User: How does a binder grip a surface that sets charged arginines beside a greasy, methionine-rich loop? That is the problem at this site on a META domain-containing protein from an unclassified Sulfuricurvum.

Target: MMKRIFATMTAALLIGGCSTLQIGSKDPLNGEWKSLSSSATIRFDNGRISGSDGCNRFGSAYISSGDTLMISDKMMSTMMACEPERMKSADQFRHVLMLSKRYRLGEKTLTLLGTSGEILGEFVRIEKQP

Starting minibinder: MLVIASLEDFVKEFLRAGGVSEERVEEIMRRAKEKYTDDELVDKLLPLLLERGVEPEEIFPEDPEIRRRNLPRNRELAAEFIRRVL

Co-folded model of the target and the binder:
Amino acid sequence: MMKRIFATMTAALLIGGCSTLQIGSKDPLNGEWKSLSSSATIRFDNGRISGSDGCNRFGSAYISSGDTLMISDKMMSTMMACEPERMKSADQFRHVLMLSKRYRLGEKTLTLLGTSGEILGEFVRIEKQP
Amino acid sequence: MLVIASLEDFVKEFLRAGGVSEERVEEIMRRAKEKYTDDELVDKLLPLLLERGVEPEEIFPEDPEIRRRNLPRNRELAAEFIRRVL
């Protein structure tokens, strides 16, 4: 399709200039996500993953390609002590991250999947108010 | 004995482990928090540890001799952090 489509419209598809649909891509994972099953949160930022596990703040690196997600097992975190139940939940969340090998995105949802496609965790995008 | 009860305390103890005086720690935190939340400060700190392969437990050893031995590295990390947040 032609860049000359800067125009005009024909219906379609490259309304107003092709660059709107073929911009250099930003990782679609980027942003903040809240767990549906705990107080944990995830932030993705172009190869950096961070967030709260419900007790401590954590940080690591990741690579995504297609529906594949690889989170580094070199994860750093703060060292706060929380109630045992919160620490157990936090440990379970970090385990979910380490088992995740694929992901699925909806408009406002993120599902982390294991190697066989098993659902490991479900999250919703945290939206900032305008 | 080190007690870390908050993200802010984690950042402060990291600075102290880098040899930053208590008065300077308070000033750095005041200025940094004008721009960043505590979460954001930790998000800037943890990558520095990752890049050097330094576990948080290695920043805060209880053994004074190990603490002294680690000080030059911890000072470098603290200086870089300060550059990124101020």

Expert: The starting design offers both charge and grease. On its third helix, D39 and D43 form salt bridges with target R57, and E51 with target R48. Binder L7, F10, L46, L50, P56 and F60 lie against the target loop running from K74 to A81. All structures and binding effects here come from a prediction model, not from experiments. Each variant is compared with its parent, the best design so far.

User: What does F10Y do in the binder's first helix?

Expert: It is predicted to destabilize the complex. F10 rests against target T78, while the tyrosine variant cannot be placed reliably. The added hydroxyl may lack a suitable partner in this setting. The parent stays.

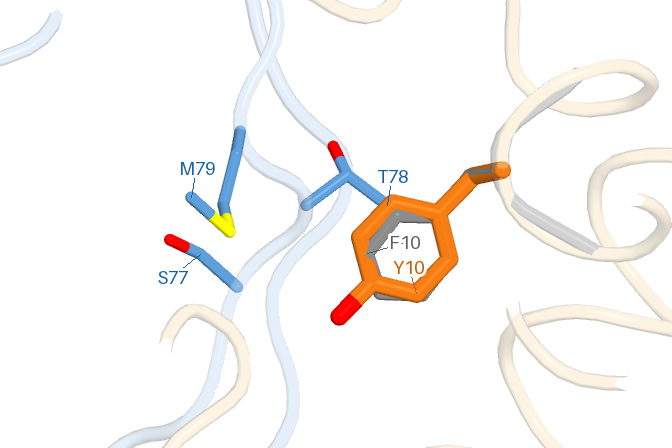
F10Y overlaid on the parent's pose, with the old side chain gray, the new one orange, and target S77, T78 and M79 blue. Only one of the repeated predictions is pictured each time, with dashes for its possible hydrogen bonds; the text counts only contacts that most of the models share.

User: What about I4F, in the loop before that helix?

Expert: The predicted effect is strongly positive. I4 only grazes target M79, M80 and A81, whereas F4 lies against M79 and forms a backbone-to-backbone hydrogen bond with it. Elsewhere, V3 gains contact with target A81, F10 with target M79, and P47 with target R48. The ring probably helps seat the loop where the backbones can pair. This variant becomes the parent.

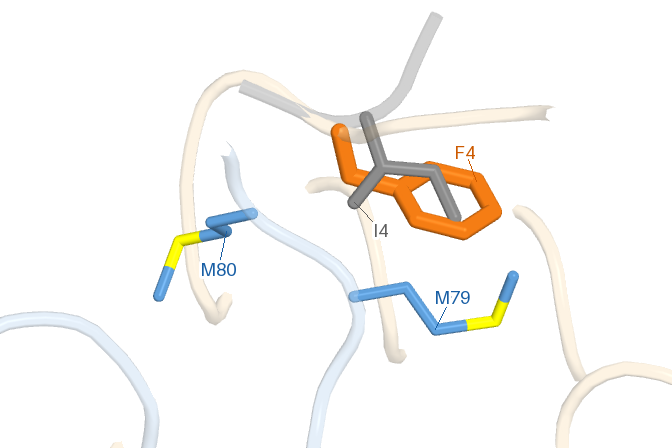
I4F beside target M79 and M80.

User: And F10Y with F4 in place?

Expert: It scores far below the parent. F10 now touches both target T78 and M79, and tyrosine again leaves the binding arrangement uncertain. Burying a hydroxyl may be costly in these surroundings, so the parent keeps F10.

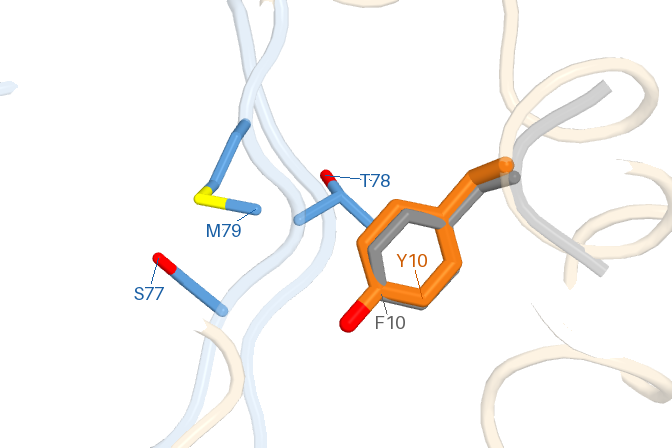
F10Y near target S77, T78 and M79.

User: How do V42I, L50R and E51R fare together on the third helix?

Expert: They are computed to be highly unfavorable and are dropped. In the parent, V42 touches target R57 and T78, L50 touches target S60, K74 and M76, and E51 pairs with target R48. The variant has no dependable placement. New positive charges near the target's arginine and lysine could be repelled, but no single mutation can be blamed.

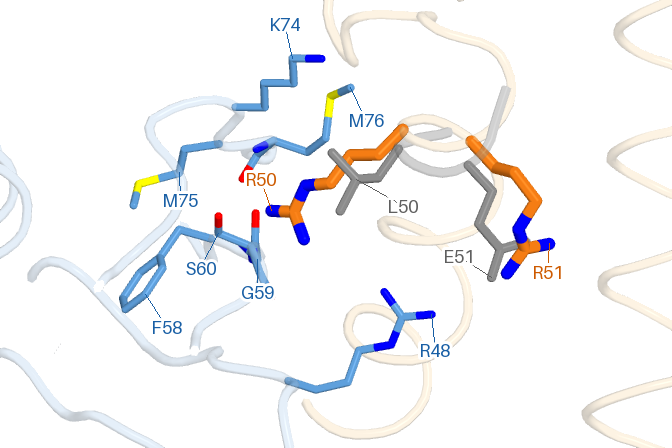
L50R and E51R overlaid on the parent's pose, near target R48, S60, K74 and M76.

User: What happens with E57S, in the loop after that helix?

Expert: The predicted effect is neutral. E57 leans on target M79, and the shorter serine hardly reaches it, which suggests that this contact contributes little. E57 stays.

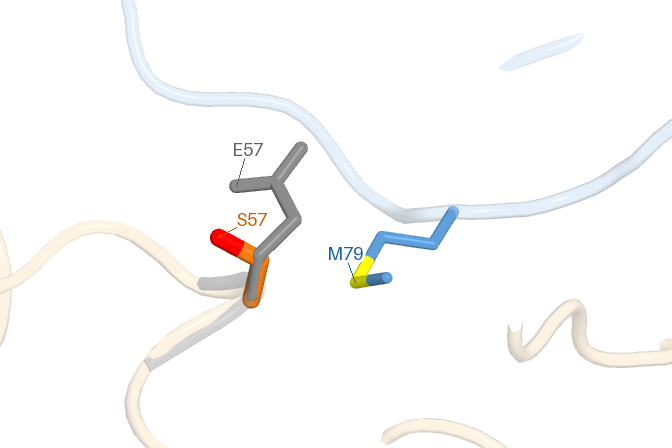
E57S next to target M79.

User: And D39G?

Expert: This variant is expected to be a much weaker binder. D39 lies against target R57 and pairs with its charge. Glycine gives up the salt bridge and nearly all the contact, and a hydrogen bond from binder D43 to target S50 also disappears. Lost charge pairing is a likely cause, and glycine's flexibility may loosen the helix too.

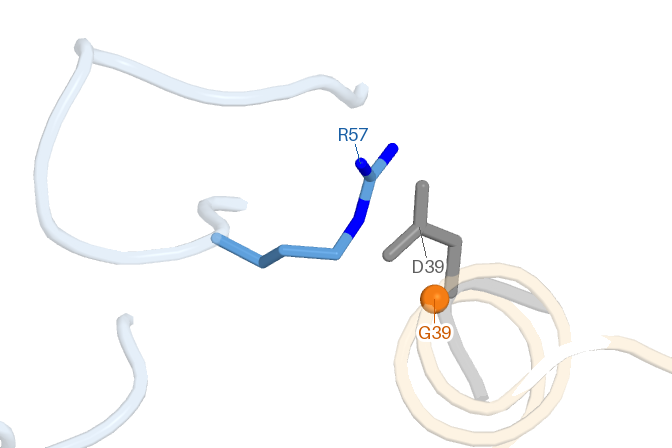
D39G beside target R57.

User: What does L50K do?

Expert: It is predicted to destabilize the complex severely. Leucine's fit against target S60, K74 and M76 gives way to an unresolved interface. Lysine would bring a positive charge close to target K74, as arginine would in the earlier combination, so this spot seems to prefer a nonpolar side chain.

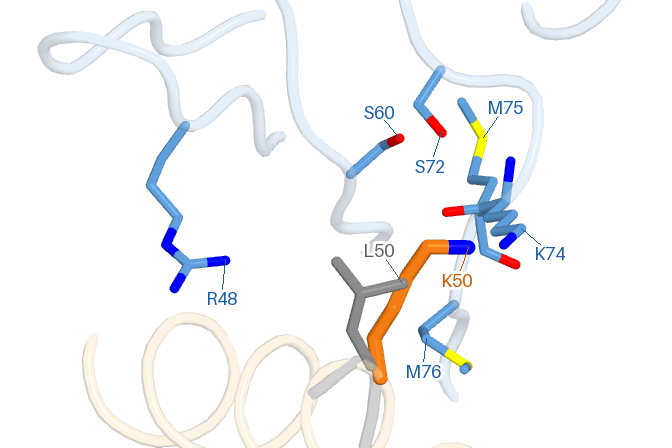
L50K superimposed on the parent's pose, near target S60, K74 and M76.

User: How about F4K?

Expert: The predicted effect is strongly negative. F4 supplies packing and a backbone hydrogen bond to target M79, and with lysine no trustworthy arrangement emerges. Lysine and isoleucine have the same backbone groups as phenylalanine, so the ring appears to be what holds them in position. F4 remains.

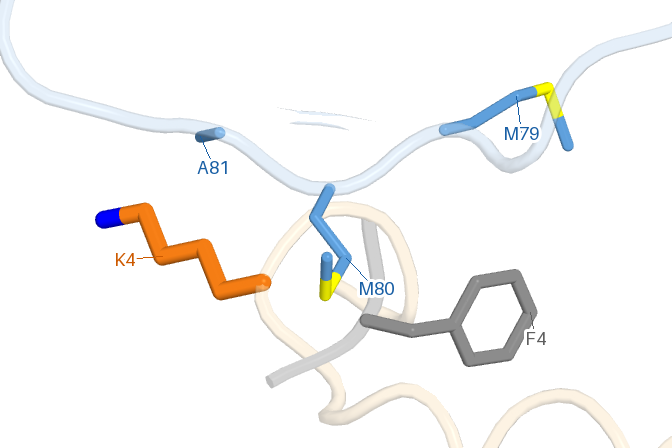
F4K near target M79, M80 and A81.

User: What about the loop mutation E55P?

Expert: It scores about level with the parent and is not kept. Both residues only skim target M76. Binder D43 loses its hydrogen bond to target S50, and E57 its contact with target M79, suggesting that neither interaction is essential.

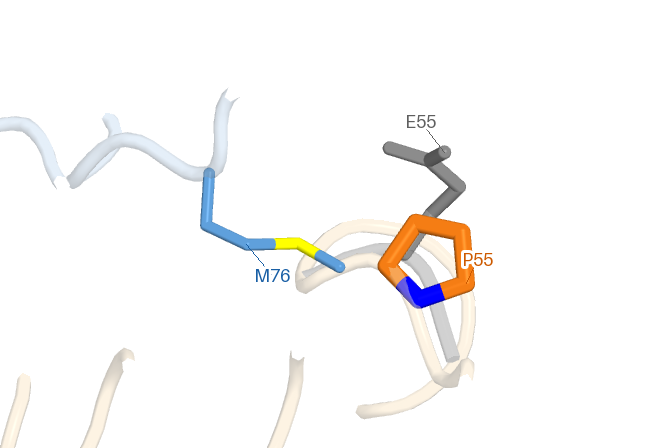
E55P beside target M76.

User: And D43Y, on the third helix?

Expert: That mutation is computed to be very unfavorable. Besides its hydrogen bond to target S50, binder D43 forms salt bridges with target R43 and R57. The variant cannot be positioned with confidence. A bulky neutral ring gives up the charge pairing and may crowd a space suited to a small acid.

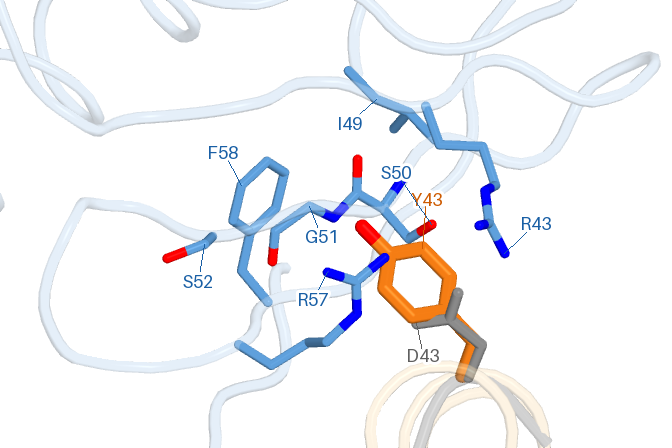
D43Y overlaid on the parent's pose, near target R43, S50 and R57.

User: What does E57Q do?

Expert: Predicted stability is essentially unchanged, and so is the parent. Glutamine rests on target M79 as glutamate does. Together with the serine result, this implies that neither charge nor length matters much here.

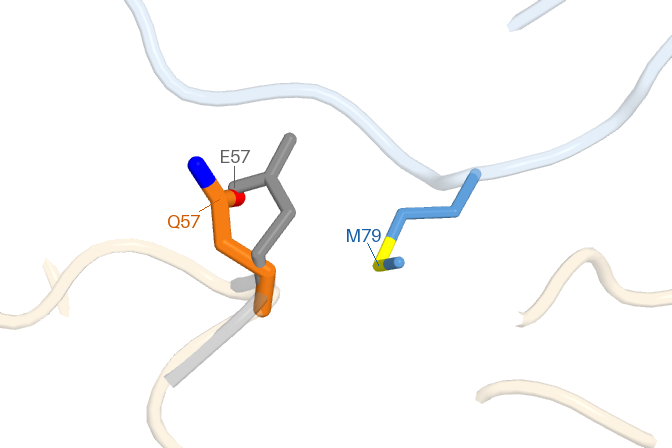
E57Q next to target M79.

User: How does V3T fare, near the binder's N-terminus?

Expert: It is predicted to stabilize the complex. Threonine resembles valine in shape and keeps the contact with target A81, while farther away binder L49 and E55 settle against target M76. A subtle shift in seating may be responsible, since the local contact does not explain the gain. T3 is carried forward.

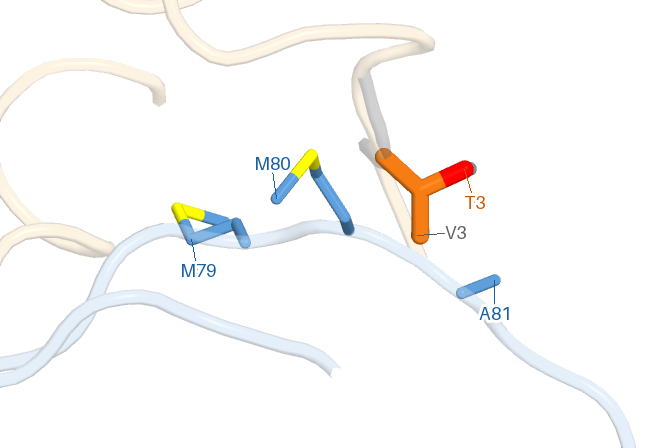
V3T near target M79, M80 and A81.

User: And L46S?

Expert: It scores far below the parent. L46 sits centrally, against target F58, M76 and S77, and the serine variant finds no convincing fit. A small polar side chain would probably leave a hollow where leucine spans the target's strand and loop.

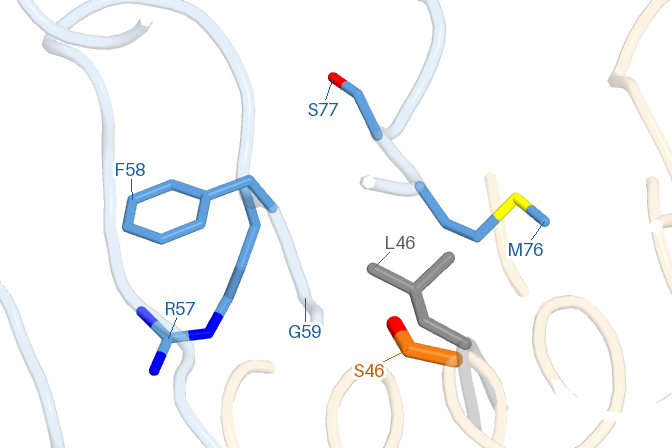
L46S superimposed on the parent's pose, near target F58, M76 and S77.

User: What happens when F10Y, A17R and P56S come together?

Expert: This variant is expected to be a stronger binder and becomes the parent. Y10 touches target T78 and M79 as F10 does, and position 17 has no lasting target contact either way. P56 rests on target M76 and M79, whereas S56 keeps the latter contact and hydrogen bonds to the backbone of target S77. Binder E55 loses its packing against target M76.

The new hydrogen bond is a plausible contributor, but neither P56S nor A17R is tested alone. Tyrosine, unfavorable by itself in earlier parents, is tolerated in this background for reasons the contacts do not reveal.

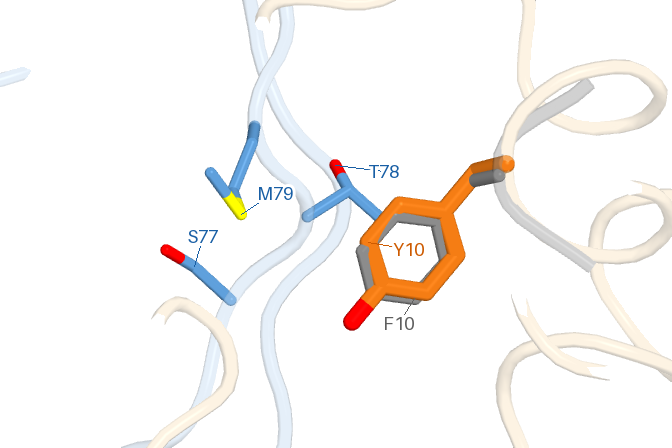
F10Y in the combined variant, near target S77, T78 and M79.

User: What about L2N, E40Y and L49S?

Expert: Their predicted effect is sharply negative, and none is kept. In the parent, L2 only brushes target M79 and E40 only brushes target R43, while L49 lies against target M76. The variant's placement is uncertain. Losing the L49 contact could matter, though the effects cannot be separated.

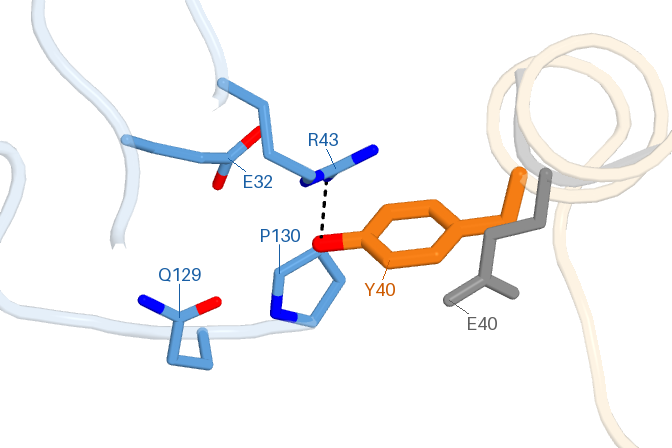
E40Y with target E32, R43, Q129 and P130.

User: And L2M, A5L and L7M?

Expert: The combination is computed to be unfavorable, so the parent stands. Positions 2 and 5 still hardly reach target M79 and M80, respectively. M7 keeps leucine's contacts with target R57, T78 and M80 and adds target N56. Binder F4 gains target M80, L50 trades target K74 for G59, and D43 loses its hydrogen bond to target S50. These mixed changes give no clear cause, but they show that new contacts need not mean a better fit.

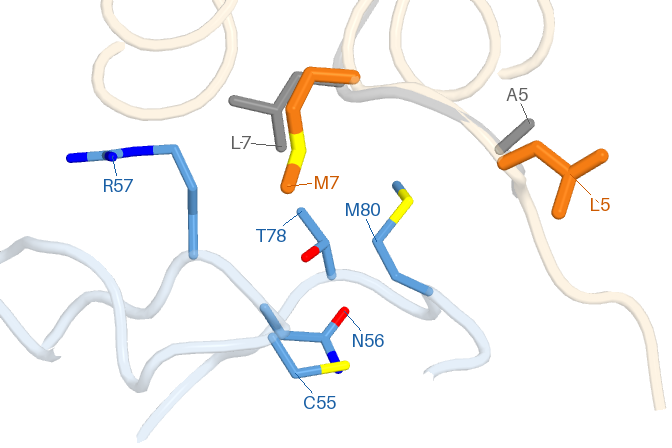
L7M and A5L near target N56, R57, T78 and M80.

User: What does S56W do?

Expert: It is predicted to destabilize the complex greatly. S56 hydrogen bonds to the backbone of target S77 and touches target M79, while tryptophan yields no reliable arrangement. Proline and serine both fit here, so the large ring probably lacks room.

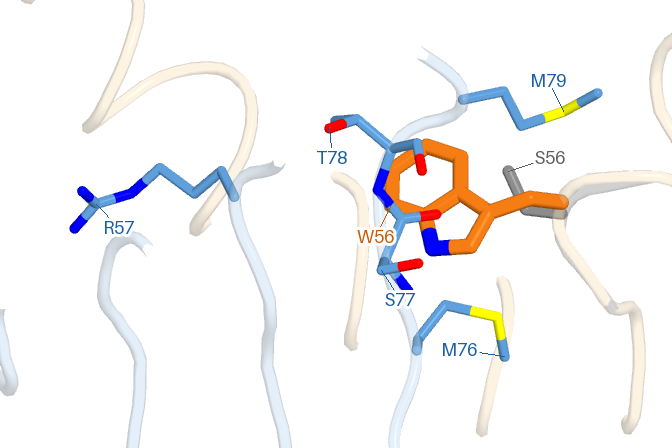
S56W overlaid on the parent's pose, near target M76, S77 and M79.

User: Which design comes out best overall?

Expert: The one carrying V3T, I4F, F10Y, A17R and P56S. It scores far above the starting design, and its interface is predicted with confidence.

Final sequence: MLTFASLEDYVKEFLRRGGVSEERVEEIMRRAKEKYTDDELVDKLLPLLLERGVESEEIFPEDPEIRRRNLPRNRELAAEFIRRVL

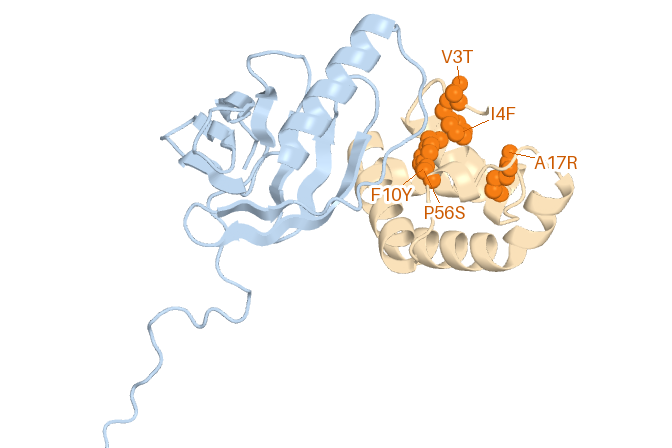
The final complex, with the target pale blue, the binder pale orange, and side chains that differ from the start as orange spheres.

User: So what does this target want from a binder?

Expert: Along the target's methionine-rich loop, the predictions favor nonpolar packing backed by hydrogen bonds to the main chain. That means phenylalanine at binder position 4 against target M79, threonine at 3 beside target A81, and leucines at 46 and 50 around target M76. Position 56 suits a compact residue, such as the serine that reaches target S77. Position 10 holds an aromatic ring, with tyrosine supported only alongside T3, R17 and S56.

Facing the target's arginines, the predictions favor acids: D39 and D43 for target R57 and R43, and probably E51 for target R48, although it is never changed alone. Binder positions 55 and 57 appear tolerant. The changes to avoid are lysine at 4, positive charge at 50, a small polar residue at 46, bulk at 56, and loss of the acid at 39 or 43.